The target is an SprT domain-containing protein from Oscillospiraceae.

Target sequence: MKYDYNALMKEIYEEVRALDIPVSGNIEPEVQINTRAKKRYGRCMRLHGEKYEYRIEVSAYLEDKDENCVRSVLAHELLHTCPRCMNHKLLWKTYAGKMNNAYSYCITATTKEALVEYEEKPVKYMLQCTKCKRQFPRMKLTAVVQHPERYHCGCGGKIIRLF

Starting binder sequence: NSKSKAKDIEEPDQEEVEEVAKFLKRQGFLKLSAKEIIEFYKQNGLTELAIMRIMKVVKKMREEENQ

All structures and binding effects described here are predicted by computation, and none has been measured in the laboratory.

The first design substitutes E16K in the binder's first helix, where the glutamate lies against target L91 and hydrogen bonds to its backbone. In silico, affinity falls far below that of the starting binder, which remains the working design. The variant has no reliably predicted binding mode. Lysine cannot accept a hydrogen bond as glutamate does, and its charge is probably unwelcome near target R84 and K89.

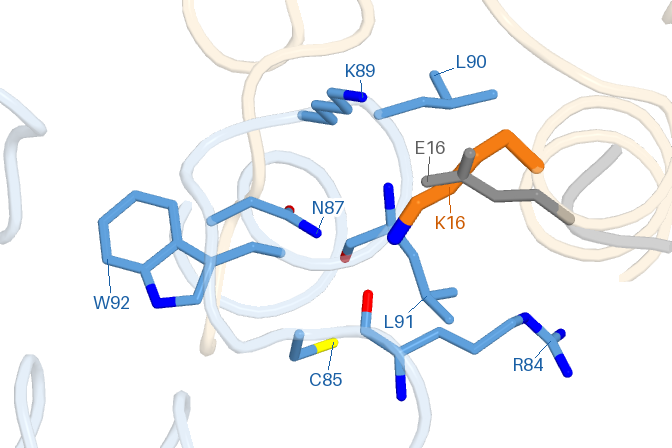
E16K near target R84, K89, L90 and L91, with the old side chain gray, the new one orange and target residues blue. Here and below, any dashes link polar atoms that lie close in one sampled model; the text follows the consensus of the predictions, so the two can differ.

The adjacent binder residue, E15, forms a salt bridge with R84 in a target loop. Following E15Q, the binder is predicted to bind about as strongly as before, and the substitution is not kept. Glutamine still rests against the arginine and hydrogen bonds to it, so a neutral polar group of similar reach appears sufficient.

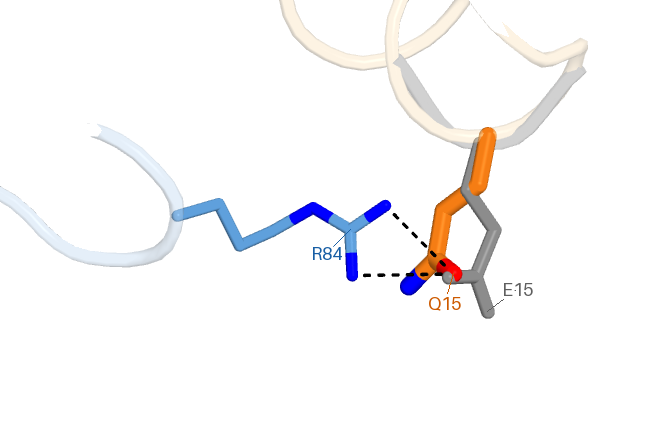
E15Q beside target R84.

F23L alters a first-helix residue whose ring sits among target I21, T94, Y95 and K98. The variant looks like a far worse binder in the predictions and is dropped. No dependable placement emerges for it. Leucine is hydrophobic too, but presumably cannot reproduce the broad, flat surface that the ring presents to these residues.

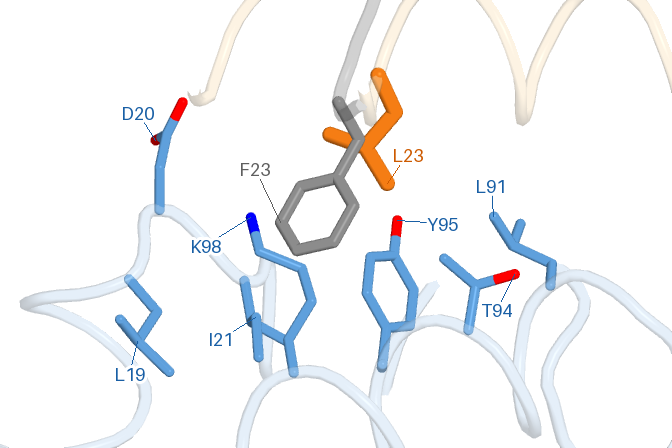
F23L among target I21, T94, Y95 and K98.

F23A cuts the same side chain back to a methyl group. Predicted target engagement is reduced, the binding mode is again uncertain, and phenylalanine stays. Both replacements suggest that this site needs the ring, although the contacts do not explain why alanine costs less than leucine.

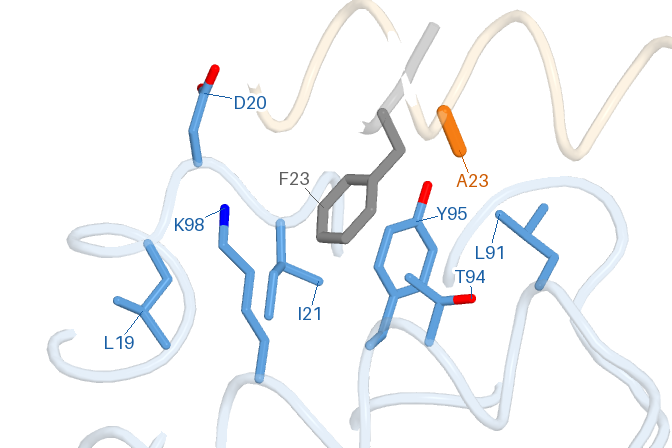
F23A among target I21, T94, Y95 and K98.

The next design combines E19M, R26V, F40W and A50S. In the binder's first helix, E19 touches target L91 and R26 forms a salt bridge with target D20. F40, in the second helix, lies on target G97, K98 and N101, while A50, in the third, has no consistent partner. It would seem from the modelling that these substitutions leave affinity much higher, and the variant becomes the working design.

M19 now spans target R84 and L91, W40 covers the same residues as the phenylalanine, S50 reaches target G154, and V26 only grazes D20. Elsewhere, binder L24 meets target T94, and binder L49 replaces L46 and I54 against target L90. Methionine plausibly suits the nonpolar L91, and a larger ring may better cover the surface left open by G97, but no single substitution can be credited.

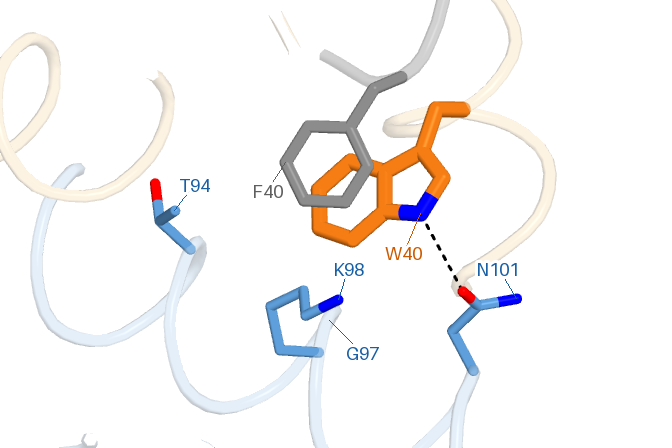
F40W against target T94, G97, K98 and N101.

Q27H changes a first-helix glutamine that hydrogen bonds to target K98 and to the backbone of target L19. The modelled interaction is greatly weakened, so glutamine is retained. Histidine bonds to target D20 and has a backbone-mediated bond with K98, but the link to L19 is gone, and binder N44 loses its contacts with target G97 and N101. The flexible amide probably bridges L19 and K98 in a way that a rigid ring cannot.

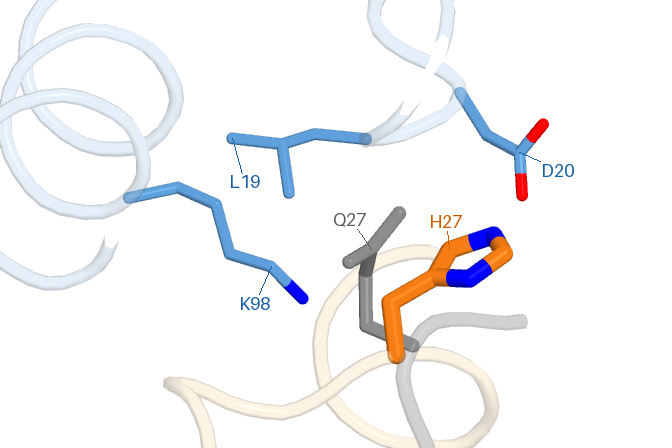
Q27H near target L19, D20 and K98.

E15A removes the binder carboxylate that pairs with target R84. In silico, affinity declines steeply, and the working design is unchanged. The variant cannot be placed on the target with confidence. Since glutamine is tolerated in the starting binder, the likely requirement is a side chain long and polar enough to hydrogen bond to the arginine, whether charged or not.

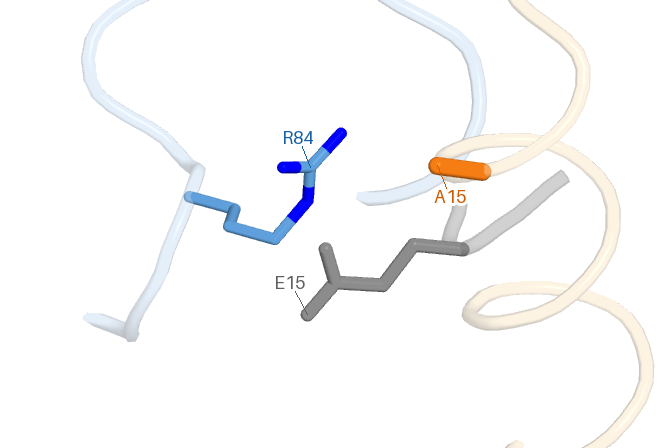
E15A beside target R84.

Binder D13, in the loop preceding the first helix, also forms a salt bridge with target R84. Following D13K, the binder is expected to bind far more weakly, and aspartate is kept. No clear binding mode is found. As at position 16, a positive charge replaces a negative one near target R84 and K89, probably turning attraction into repulsion.

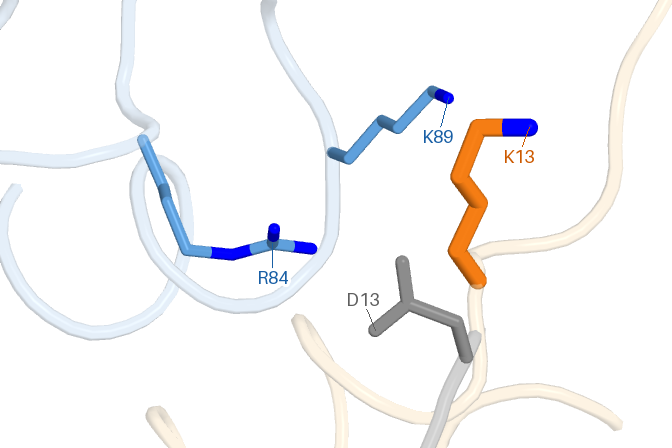
D13K near target R84 and K89.

E48Q neutralizes a residue in the binder's third helix that makes a backbone hydrogen bond with target R134. Computationally, the variant looks like a much poorer binder, and it is set aside. Q48 has no persistent partner, and binder L24 and F29 lose touch with target T94 and K98, although binder M19 and V26 gain contacts. A side-chain change need not break a backbone bond, so the effect may be indirect, through charge or the binder's positioning.

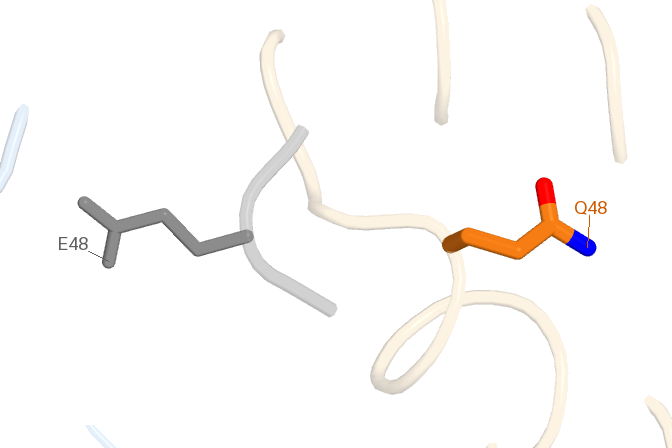
E48Q, with no target residue close enough to be drawn.

L49R replaces the neighbouring binder leucine, which rests on target L90 and K93. Predicted engagement of the target drops sharply, and the substitution is discarded. Arginine finds no steady contact, and binder N44 loses its bond to the backbone of target N101, while binder I54 returns to L90. A charged side chain is probably a poor match for a surface formed by a leucine and a lysine.

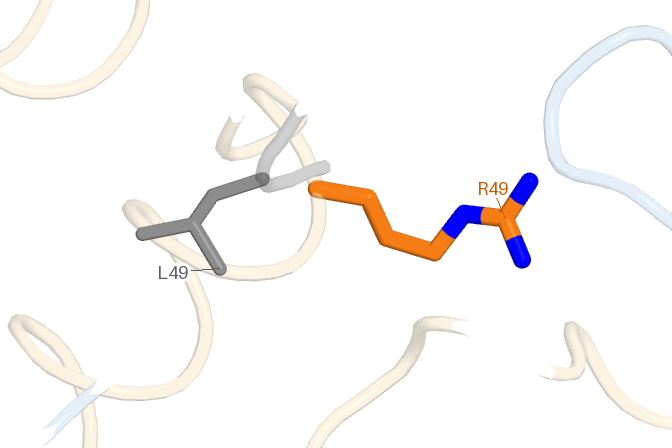
L49R, with no target residue close enough to be drawn.

L24I exchanges a first-helix leucine that touches target T94 for its isomer. The calculations suggest that this leaves affinity far lower, so leucine remains. The variant's position on the target is unresolved. Isoleucine branches closer to the backbone, which may disturb the helix or its packing within the binder, as the one target contact hardly explains so large an effect.

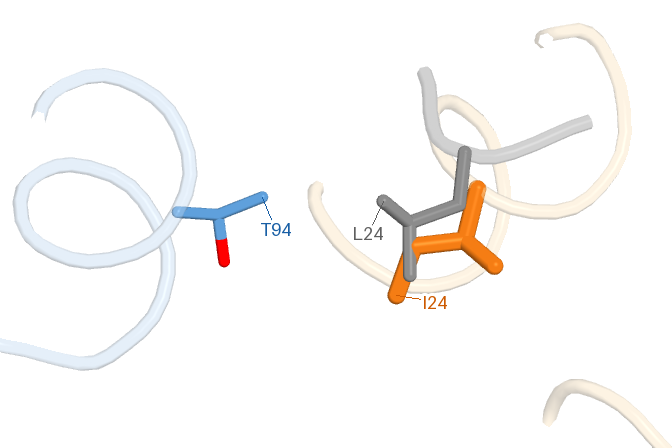
L24I beside target T94.

Y41L alters a second-helix tyrosine that lies against target L90 and T94 and hydrogen bonds to the latter. In this variant the predicted interaction is strengthened, and it becomes the working design. Leucine scarcely reaches T94, but binder W40 now packs on that residue, V26 sits closer against target D20, and G45 makes a backbone hydrogen bond with target K93. Binder E16 loses its bonds to the target backbone, and L24 largely leaves T94. The smaller side chain may let its neighbours settle more favourably on the target helix.

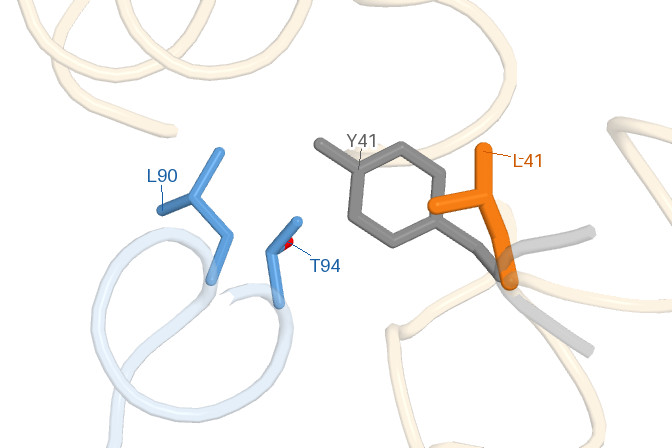
Y41L near target L90 and T94.

Another design combines V17A, F23W, L24I and L46M. Binder V17 and L24 only brush target L90 and T94, respectively, F23 occupies its site among target I21, T94, Y95 and K98, and L46, in the loop after the second helix, rests on target L90 and K93. In silico, affinity is far below that of the working design, and none of the four is kept. No trustworthy complex is obtained. L24I, already unfavourable alone, could account for this, and tryptophan may crowd the F23 site, but the effects cannot be separated.

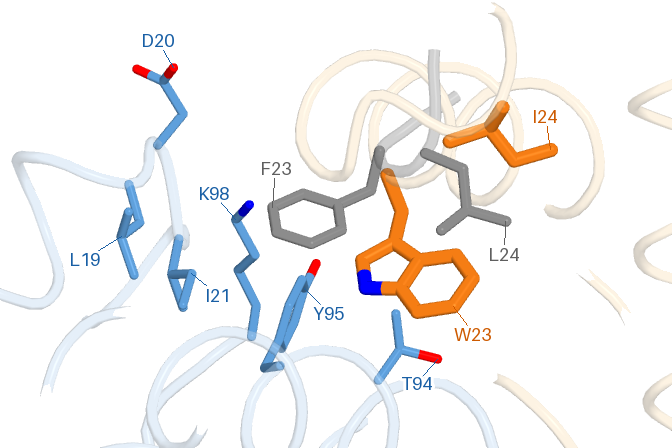
F23W and L24I near target I21, T94, Y95 and K98.

I54P places proline in the binder's third helix, where isoleucine touches target L90. The binder is then predicted to bind much more weakly, and isoleucine stays. Proline still contacts L90 and binder E16 regains its bonds to the target backbone, but the bond between binder G45 and target K93 disappears. Lacking a backbone NH, proline probably distorts the helix and displaces the loop before it.

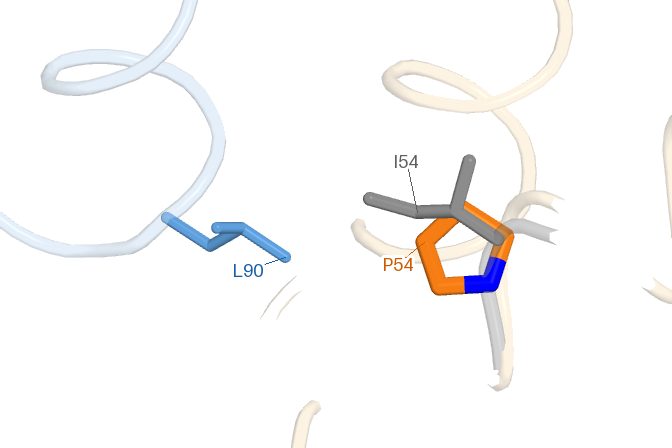
I54P beside target L90.

K7A, V26H, Q27M and L41M are introduced together. K7, in the binder's N-terminal loop, touches target Y151 and pairs its backbone with those of target R150 and H152. Binder V26 rests on target D20, Q27 bonds to the backbone of target L19 and touches K98, and L41 just reaches target T94. The variant looks like a far worse binder when modelled and is not carried forward.

A7 and M41 have no stable target contacts, H26 hydrogen bonds to D20, and M27 lies on L19 and K98 without a hydrogen bond. Losing the bond to L19 echoes Q27H and may contribute, though this design does not isolate it.

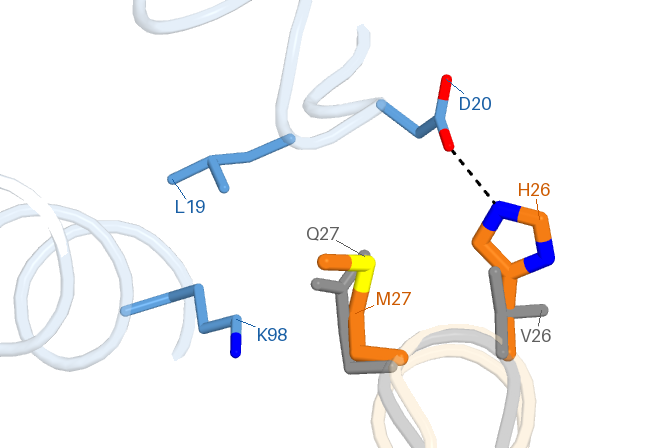
Q27M and V26H near target L19, D20 and K98.

V26R restores the binder's original arginine where valine rests against target D20. Predicted target engagement improves, and this becomes the working design. The salt bridge returns, and it probably suits the aspartate better than a nonpolar contact does. The earlier gain from four simultaneous substitutions may therefore have come despite R26V.

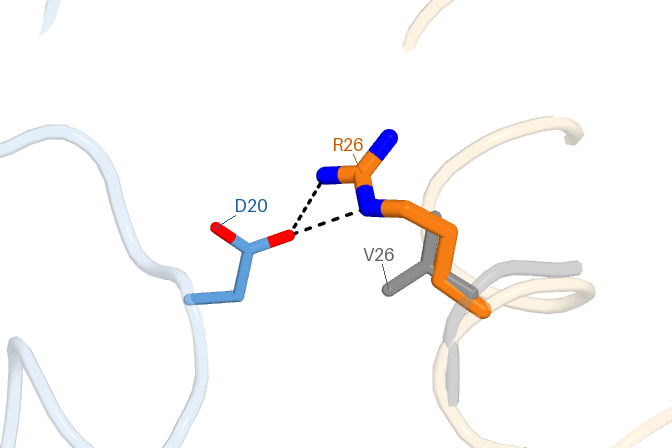
V26R beside target D20.

This design is the best overall. It carries E19M, F40W, Y41L and A50S, and is predicted to bind far better than the starting binder, with a confidently modelled interface.

Final binder sequence: NSKSKAKDIEEPDQEEVEMVAKFLKRQGFLKLSAKEIIEWLKQNGLTELSIMRIMKVVKKMREEENQ

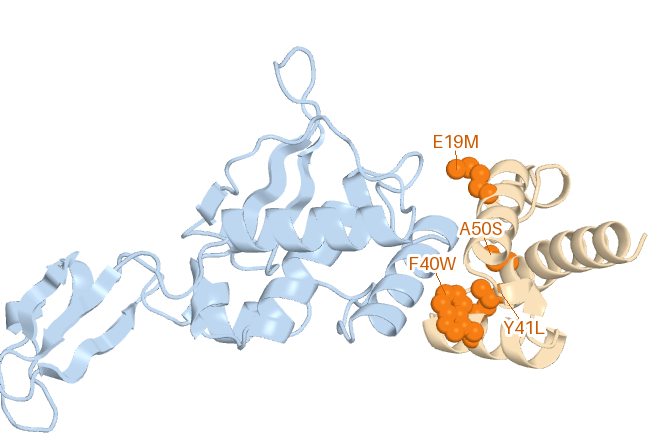
The final complex, with the target pale blue, the binder pale orange and side chains that differ from the start as orange spheres.

The predictions favor a binder that covers the target's helical surface from L90 to N101 with nonpolar side chains and meets R84 and D20 with complementary charges. Phenylalanine is preferred at binder position 23, supported by P12, M19, V20 and L46 around target L90 and L91, and by W40 over target T94 and G97. Target R84 is best met by acidic residues at binder positions 13 and 16 and by glutamate or glutamine at 15. Arginine at binder position 26 pairs with target D20, and glutamine at 27 bonds to the backbone of target L19.

Leucine is favored at binder positions 24, 41 and 49, and glutamate at 48, although none is a main contact in the final model. The predictions argue against lysine near target R84, smaller side chains at binder position 23, alanine at 15, histidine at 27, arginine at 49 and proline at 54 in the third helix.